# Nanobody variants against a DUF2794 domain-containing protein

The nanobody covered a mixed surface on its target, a DUF2794 domain-containing protein from Alphaproteobacteria. The site took in a helix bearing arginines beside hydrophobic side chains, a stretch of strand with charged and aromatic residues, and a proline-rich loop. All structures and binding changes described here came from computational modelling of the interface, and none was measured.

Target sequence: MDERIGAEPRSQDSSNRVVPFPTAPVVPQVAFDRSELRTLFNLYGRMVSAGEWRDYALDFRRDKAVFSIYRRSSETALFRVEKDPKLARRQGAYSVISAAGIVLKRGHDLARVLAVLEKPLRVV

Starting nanobody sequence: QLQLVESGGGLVQAGGSMRLSCAASGTIILDLMGWHRQAPGKQRELVAKIFDDVPFYDDSVKGRFTISRDNTKNTVYLQMNSLKVEDTAVYYCAALSTEGGPTFYWGQGTQVTVSS

Modelled complex:
Amino acid sequence: MDERIGAEPRSQDSSNRVVPFPTAPVVPQVAFDRSELRTLFNLYGRMVSAGEWRDYALDFRRDKAVFSIYRRSSETALFRVEKDPKLARRQGAYSVISAAGIVLKRGHDLARVLAVLEKPLRVV
Amino acid sequence: QLQLVESGGGLVQAGGSMRLSCAASGTIILDLMGWHRQAPGKQRELVAKIFDDVPFYDDSVKGRFTISRDNTKNTVYLQMNSLKVEDTAVYYCAALSTEGGPTFYWGQGTQVTVSS
């Protein structure tokens, strides 16, 4: 578990999984803060307990932070939750994106954006 | 400055159990903690990770391993049951702090050897 905590959940075949020793951050990265992580994991924990979700990945990039959600031990994320600071001046920094790439909800309040995932969803 | 110190490794017979511990030295609040392992000749792979009381397990250990955390001590545990020879590896503690930007920490590792 490294800076690549948000790396692909099954990146076994990814090259260079050797983890460098940590130092002070050299390259700025967008991350979820502690409050955002608690909000995400409170939802994730409920959905895992309900049997809907099985796995997640965190990915902190230069331009955005990504929380990916998996229903099964598959390589394709069911949903992605993104924090993109460049969108904060528009419709909001947070978005929920489906596996098909469709933005299901965007907004300024993470909890409100995540609510789209808590509605009783008809599995398609 | 922050150090992760693993303990609890050693030799165990297949079918046996072992508990690993990892304590963080220092005052930095750790958001995510977990365990990776590296078997001889293989790449390091995730075993389990935990945020608060929300765990995740690799499929190869699900049902046999349990990760837990004592947030008051910045300590994470890995209870390993029904051990197999294939679990033989160096086990590394890892942690993420988002305080002041994301920073990853690794321990030095502890050997777990499962004999048949």

Residues are numbered sequentially along each chain, not by an antibody scheme. Every mutation was in the nanobody, and each mutant was compared with its parent, the best design up to that point.

1. Thr98→Phe, in CDR3, was predicted to impair binding. The threonine had only grazed target Phe32, Asp33, Arg34 and Leu37, where a loop met the helix. The mutant could not be placed reliably on the target, so its contacts were unknown, but a rigid aromatic ring may have been an awkward fit at this junction. Thr98 was retained.

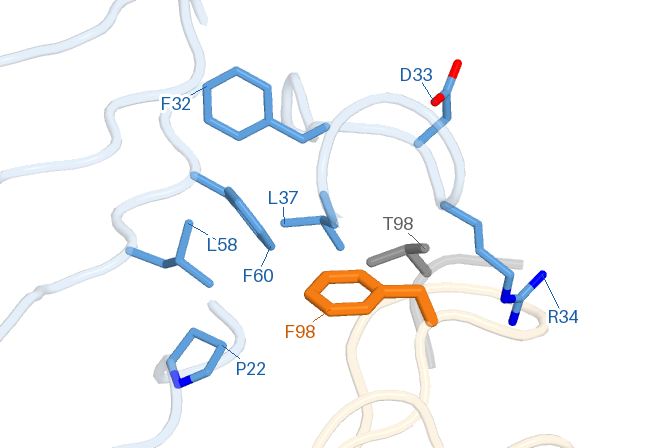
Thr98→Phe near target Phe32, Asp33, Arg34 and Leu37, with the old side chain in gray, the new one in orange and target residues in blue. The close-ups each come from a single predicted structure, whose polar contacts are dashed; some don't hold up in repeat predictions, and the text doesn't count them.

2. Ile29→Thr, in CDR1, left predicted binding about the same. The smaller, more polar threonine rested against target Arg34, as isoleucine had. The pose shifted and binder Val54 lost contact with target Phe41, at no evident net cost. The parent was kept.

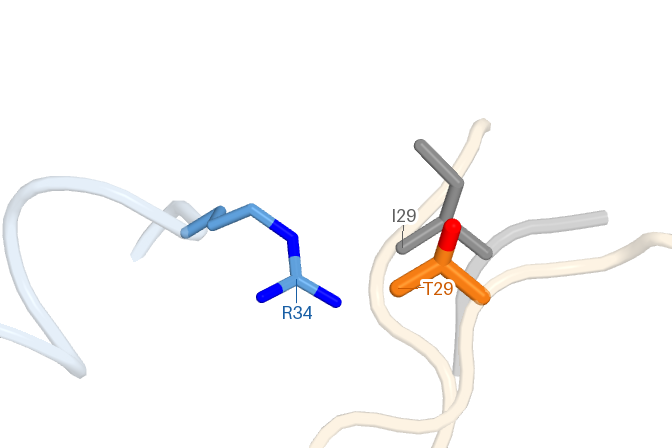
Ile29→Thr beside target Arg34.

3. Phe51→Leu made the nanobody less likely to bind, by the model. This CDR2 phenylalanine had lain across Leu37, Arg38 and Phe41 of the target helix, and no dependable pose emerged without it. Leucine is also hydrophobic, which suggested that the size or flat face of the ring mattered. The mutation was dropped.

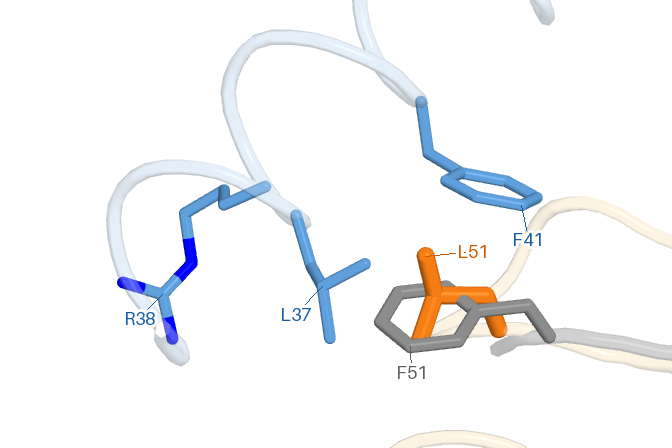
Phe51→Leu with target Leu37, Arg38 and Phe41.

4. Lys49→Tyr + Phe51→Leu was predicted to diminish binding. In the parent, CDR2 Lys49 lay against target Tyr56 and hydrogen-bonded to its backbone, an arrangement that a stiffer tyrosine might not reproduce. The mutant's placement was uncertain, and since Leu51 had been unfavorable alone, the tyrosine's share could not be judged. Neither mutation was kept.

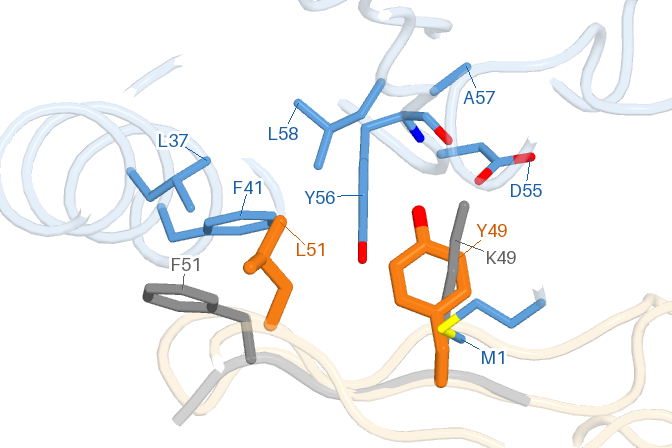
Lys49→Tyr + Phe51→Leu overlaid on the parent's pose, near target Leu37, Phe41, Asp55 and Tyr56.

5. With Asp31→Asn + Lys49→Met, the model rated binding less likely. CDR1 Asp31 had formed a salt bridge with target Arg34 and touched Leu37. Asparagine lacks the charge for that bridge, and the methionine side chain cannot donate lysine's hydrogen bond to target Tyr56. Either loss could have mattered, but there was no trustworthy pose to check, and the parent stood.

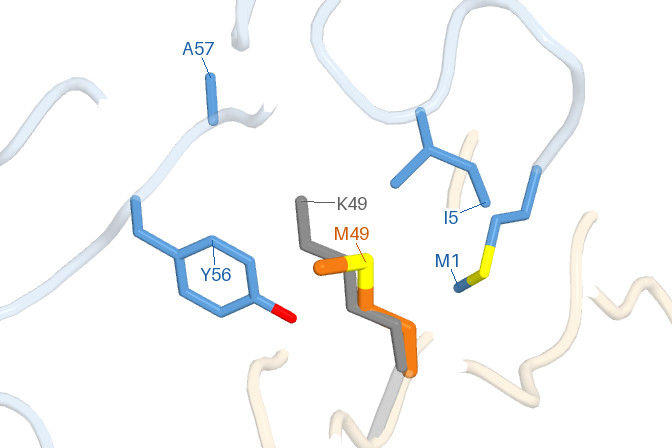
Lys49→Met overlaid on the parent's pose, beside target Tyr56 and Ala57.

6. Ile29→Phe made no appreciable difference to predicted binding. The ring took over the contact with target Arg34, and the pose shifted. Isoleucine, threonine and phenylalanine had all fared alike, so this CDR1 position appeared tolerant of size and shape. Ile29 stayed.

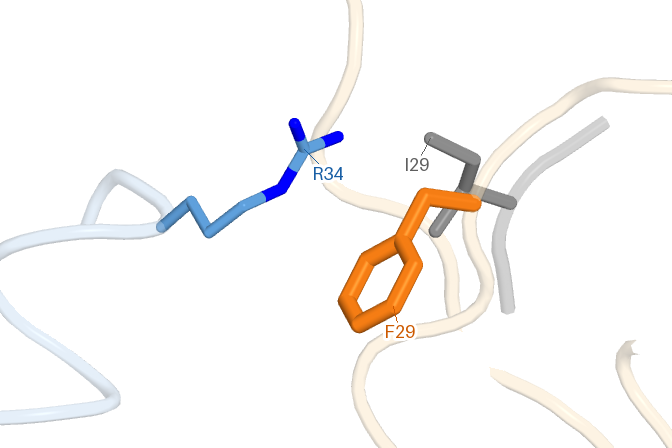
Ile29→Phe next to target Arg34.

7. Phe104→Tyr, in CDR3, was predicted to boost binding greatly. Phenylalanine had only brushed Pro22 in the target loop, whereas tyrosine settled against it. Aromatic rings pair well with proline, and the added hydroxyl may have favored a closer fit, although this contact alone hardly explained so large a gain. Binder Val54 lost its contact with target Phe41. This mutant became the parent.

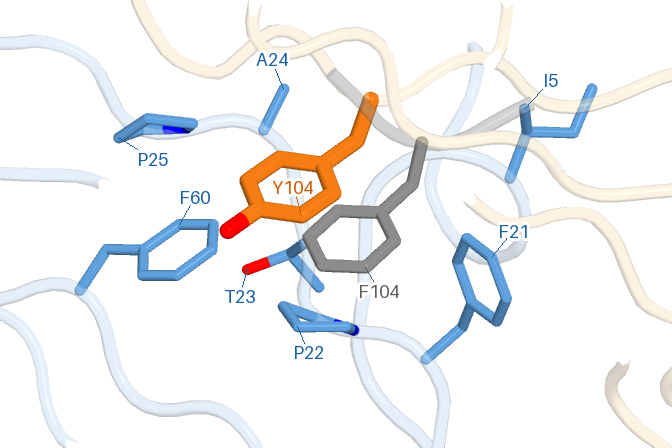
Phe104→Tyr alongside target Phe21, Pro22 and Thr23.

8. Ala94→Ile + Tyr104→Ala lowered the modelled likelihood of binding. In the parent, these CDR3 residues met target Phe21 and Pro22, respectively. The pose shifted in the mutant, and neither replacement held a stable contact. Removing the ring and crowding the alanine's space were both plausible causes, and the pair was set aside.

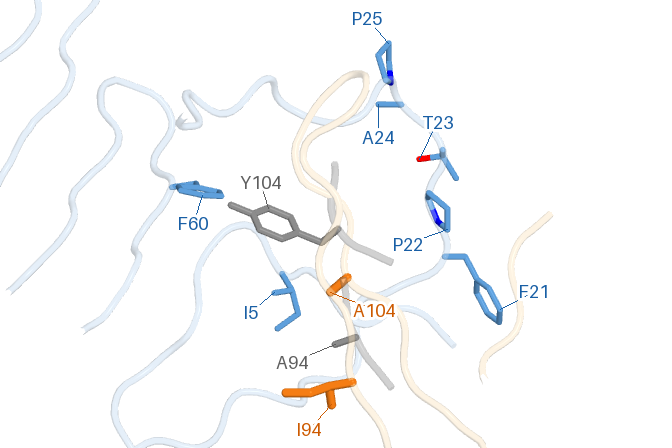
Ala94→Ile + Tyr104→Ala with target Phe21, Pro22 and Phe60.

9. Phe51→Asn + Leu96→Phe was predicted to impair binding severely. A small polar side chain replaced the ring on the target helix, while a bulkier one replaced the CDR3 leucine that touched target Phe60. No reliable complex was obtained. The result fitted a need for Phe51, though crowding at position 96 could also have contributed. The parent was unchanged.

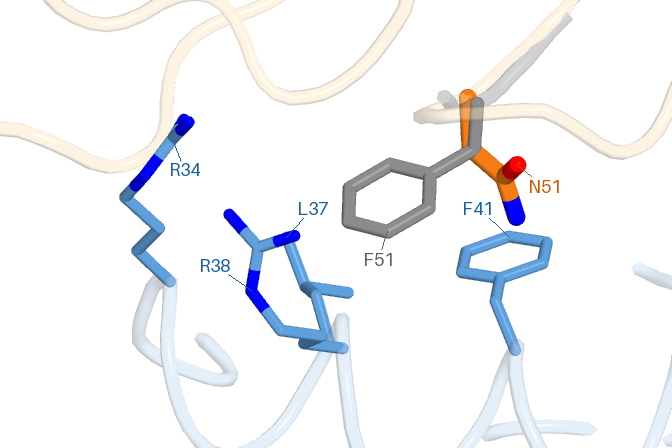
Phe51→Asn overlaid on the parent's pose, with target Leu37, Arg38 and Phe41.

10. The Lys49→Ile + Ala94→Trp mutant was far less likely to bind, by the model. In this parent, Lys49 made a salt bridge with target Asp55 as well as its hydrogen bond to the Tyr56 backbone, and an isoleucine side chain could supply neither. Tryptophan may also have been too large where Ala94 met target Phe21. The pose was unresolved, and both mutations were discarded.

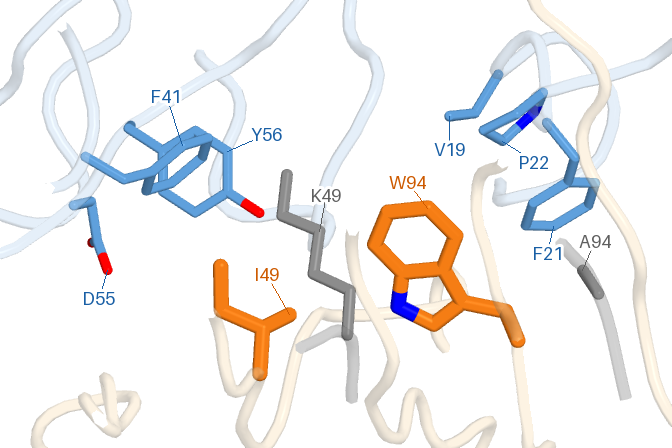
Lys49→Ile + Ala94→Trp among target Phe21, Pro22, Asp55 and Tyr56.

11. For Asp52→Ala + Leu96→Tyr, the prediction was sharply diminished binding. Alanine removed the CDR2 charge that had paired with target Arg38, and tyrosine replaced the leucine against target Phe60. The mutant had no credible placement and was not kept. Both aromatic substitutions at position 96 had fared badly, but each came with another mutation, so a size limit there remained conjecture.

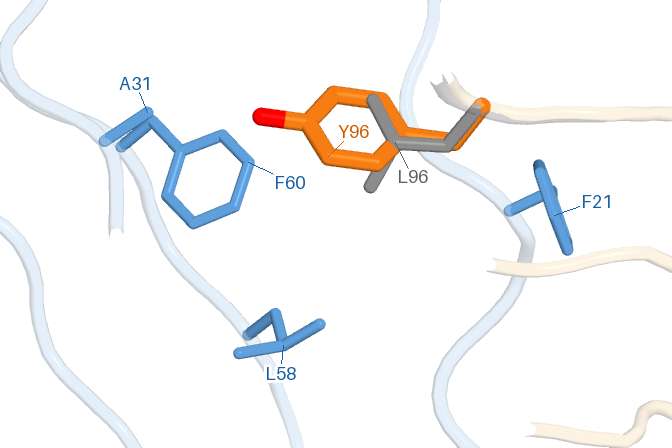
Leu96→Tyr overlaid on the parent's pose, near target Phe21, Ala31, Leu58 and Phe60.

12. Leu32→Pro, in CDR1, was predicted to impair binding heavily. The leucine had made a hydrophobic contact with target Phe21, and the mutant could not be positioned with confidence. Proline has less reach, restricts the backbone and lacks an amide hydrogen, so it may have disturbed the nanobody's local fold as well as that contact. Leu32 was retained.

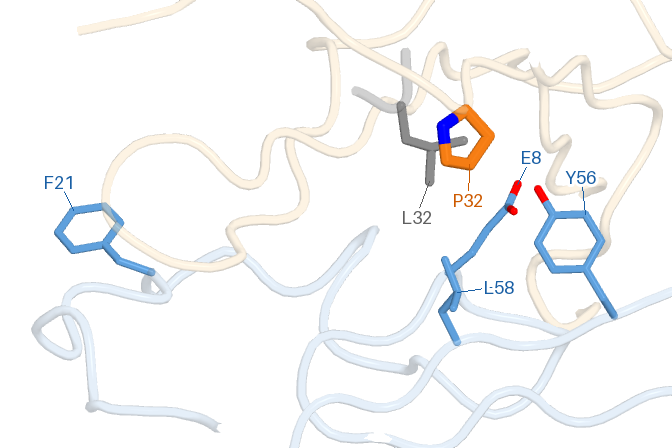
Leu32→Pro with target Phe21, Tyr56 and Leu58.

13. Lys49→Trp made binding much less likely in the model. Here the lysine was changed alone, which removed the amine that engaged target Asp55 and the Tyr56 backbone. With no dependable pose, the loss of those polar contacts could not be separated from the bulk of the indole ring. The parent kept its lysine.

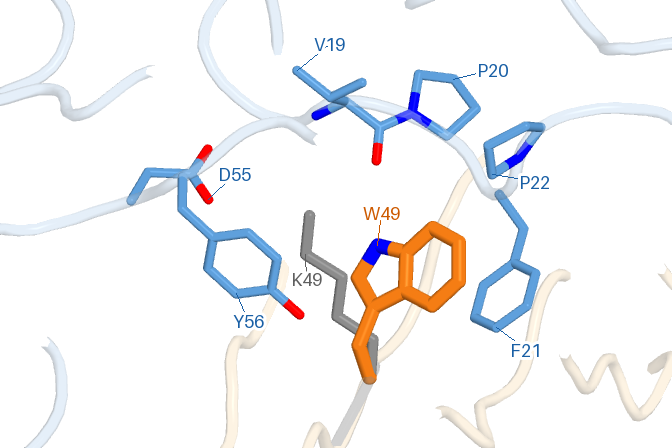
Lys49→Trp overlaid on the parent's pose, near target Phe21, Asp55 and Tyr56.

14. Val54→Ile + Gly100→Lys was predicted to be roughly neutral. In a shifted pose, the larger CDR2 side chain kept valine's contacts with target Tyr44 and Gly45 and also reached Phe41. Position 100, in CDR3, had no consistent target contact as either glycine or lysine. The extra helix contact came with no net benefit, and neither mutation was carried forward.

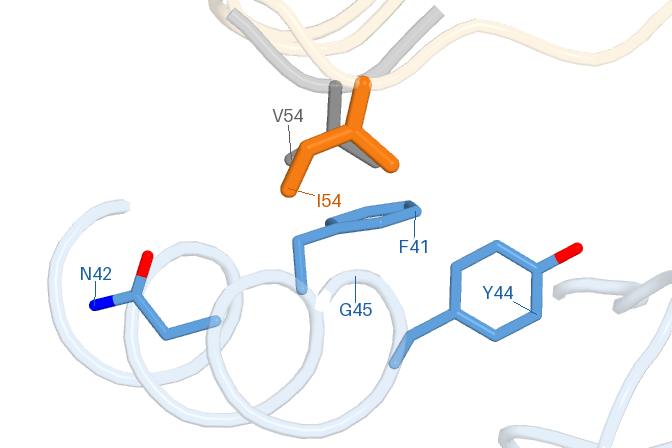
Val54→Ile beside target Phe41, Tyr44 and Gly45.

15. Leu30→Gln + Asp31→Ser was predicted to diminish binding greatly. Within CDR1, Leu30 had only skimmed target Arg34, whereas Asp31 had formed a salt bridge with it and touched target Leu37. Losing the acid therefore seemed the likelier cause, although Asp31 was never changed alone and the mutant's pose was uncertain. The parent stood.

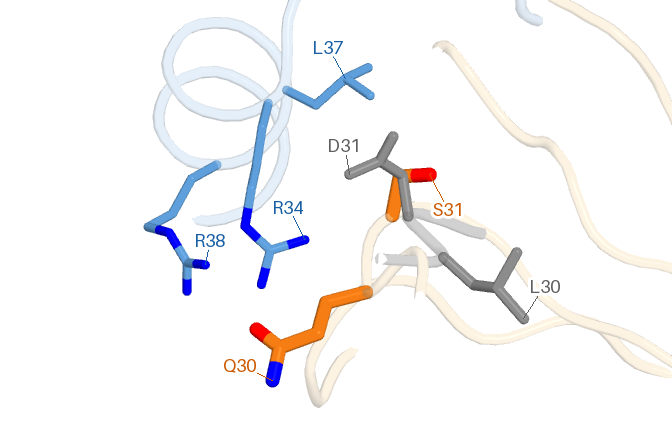
Leu30→Gln + Asp31→Ser overlaid on the parent's pose, with target Arg34, Leu37 and Arg38.

16. Ile29→Tyr + Asp58→Asn made the nanobody more likely to bind, by the model. Tyr29 kept the contact with target Arg34, and CDR2 Asn58 reached target Val18, where the aspartate had held no stable contact. Binder Lys49 and Phe56 also gained contacts with target Phe21 and Arg54, respectively. A neutral amide may sit more easily beside valine, and tyrosine can stack on arginine, but neither mutation was tested alone. Both entered the parent.

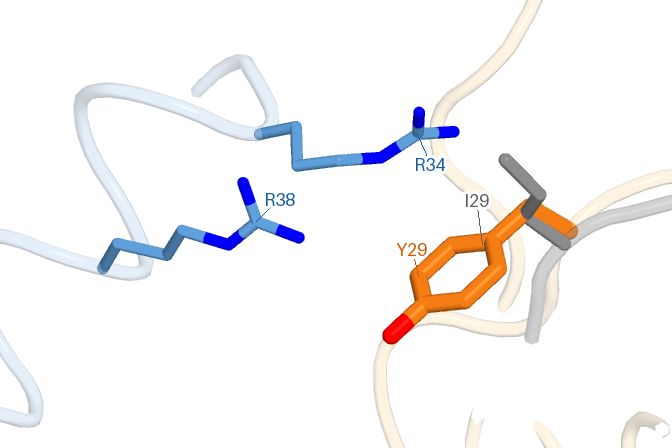
Ile29→Tyr with target Arg34 and Arg38.

17. Tyr29→Phe + Phe51→Lys caused a large fall in predicted binding and was rejected. Tyr29 had leaned on target Arg34, a role that phenylalanine had filled adequately in mutant 6. Suspicion thus fell mainly on Lys51, which gave up the ring against target Leu37 and Phe41 and would have brought a positive charge near Arg38. No reliable pose was available to confirm this.

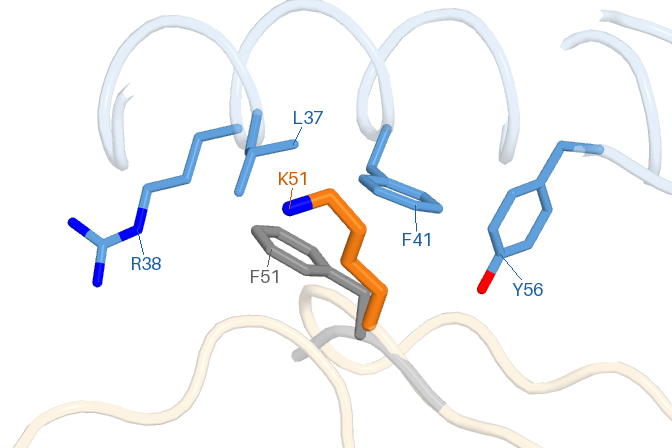
Phe51→Lys overlaid on the parent's pose, near target Leu37, Arg38 and Phe41.

18. Pro55→Thr + Thr98→Leu was predicted to improve binding. Thr98 had rested on target Phe60 in this parent, and leucine extended that contact to Asp33, Arg34 and Leu37. Binder Val54 regained target Phe41, while binder Asp31 and Asn58 lost target Leu37 and Val18, respectively. Leucine may have filled a space that did not suit the larger, stiffer phenylalanine of mutant 1. CDR2 position 55 had no lasting contact before or after, but replacing its proline could have helped indirectly. Both mutations were carried forward.

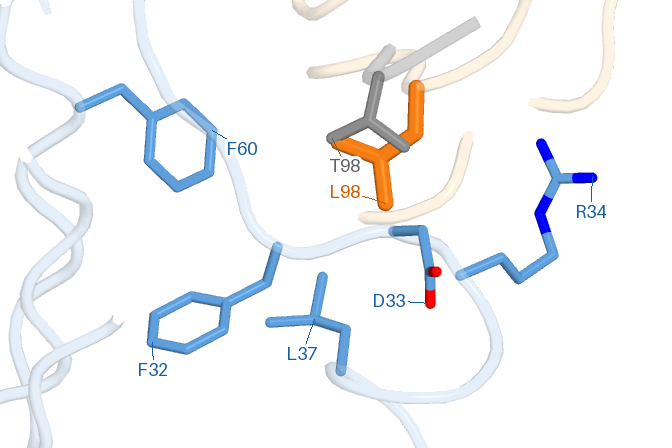
Thr98→Leu among target Asp33, Arg34, Leu37 and Phe60.

19. Phe56→His, in CDR2, left the nanobody about as likely to bind, by the model. Phenylalanine had touched target Val18, Arg54 and Asp55, whereas histidine kept Asp55 and hydrogen-bonded to the Arg54 backbone. Binder Asn58 regained target Val18, but binder Tyr104 and Trp106 lost their packing against target Val26 and Pro22, respectively. The gains and losses apparently balanced, and Phe56 stayed.

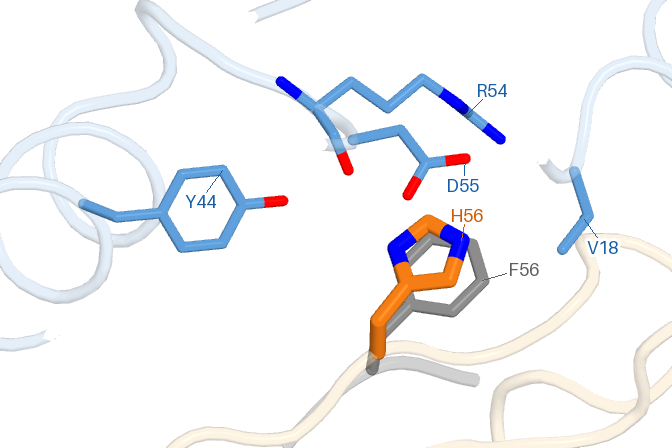
Phe56→His with target Val18, Arg54 and Asp55.

The best design overall was mutant 18, which carried Ile29→Tyr + Pro55→Thr + Asp58→Asn + Thr98→Leu + Phe104→Tyr. By the model, it was far more likely to bind than the starting nanobody, although its interface was predicted with only moderate confidence.

Final nanobody sequence: QLQLVESGGGLVQAGGSMRLSCAASGTIYLDLMGWHRQAPGKQRELVAKIFDDVTFYNDSVKGRFTISRDNTKNTVYLQMNSLKVEDTAVYYCAALSLEGGPTYYWGQGTQVTVSS

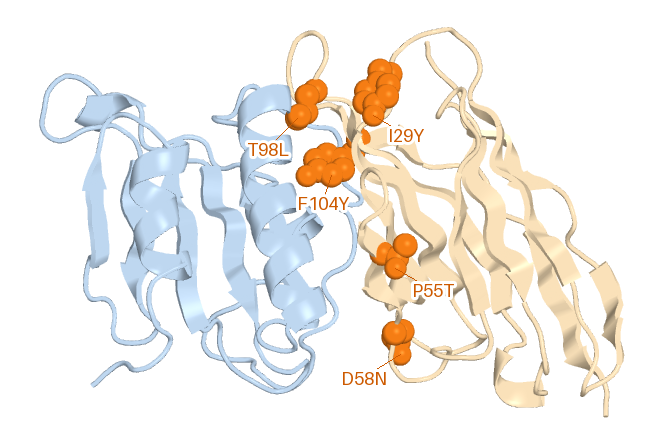
The whole final complex, with the target in pale blue, the nanobody in pale orange and the side chains that differ from the start as orange spheres.

On the target's proline-rich loop, the predictions favored aromatic and hydrophobic cover. Binder Tyr104 gave the only gain traced to a single mutation, and in the final model it met target Phe21, Pro22 and Val26. Binder Leu32, His36, Leu46, Ala94 and Trp106 also gathered around target Phe21, with His36 and Trp106 hydrogen-bonding to the loop's backbone.

On the helix and strand, the predictions favored binder Phe51 across target Leu37, Arg38 and Phe41, and aliphatic side chains at binder positions 96 and 98 against target Phe60. They also favored complementary charges, with binder Lys49 at target Asp55 and the Tyr56 backbone, and binder Asp31 and Glu99 at target Arg34. Binder position 29 accepted varied side chains, and positions 54 and 56 tolerated modest changes.

The changes to avoid, by the model, were a smaller or charged residue in place of Phe51, an uncharged one in place of Lys49, proline at position 32 and phenylalanine at position 98. Removing the acids at binder positions 31 or 52, stripping the ring from 104, or adding bulk at 94 or 96 also looked unfavorable, though that evidence came only from paired mutations.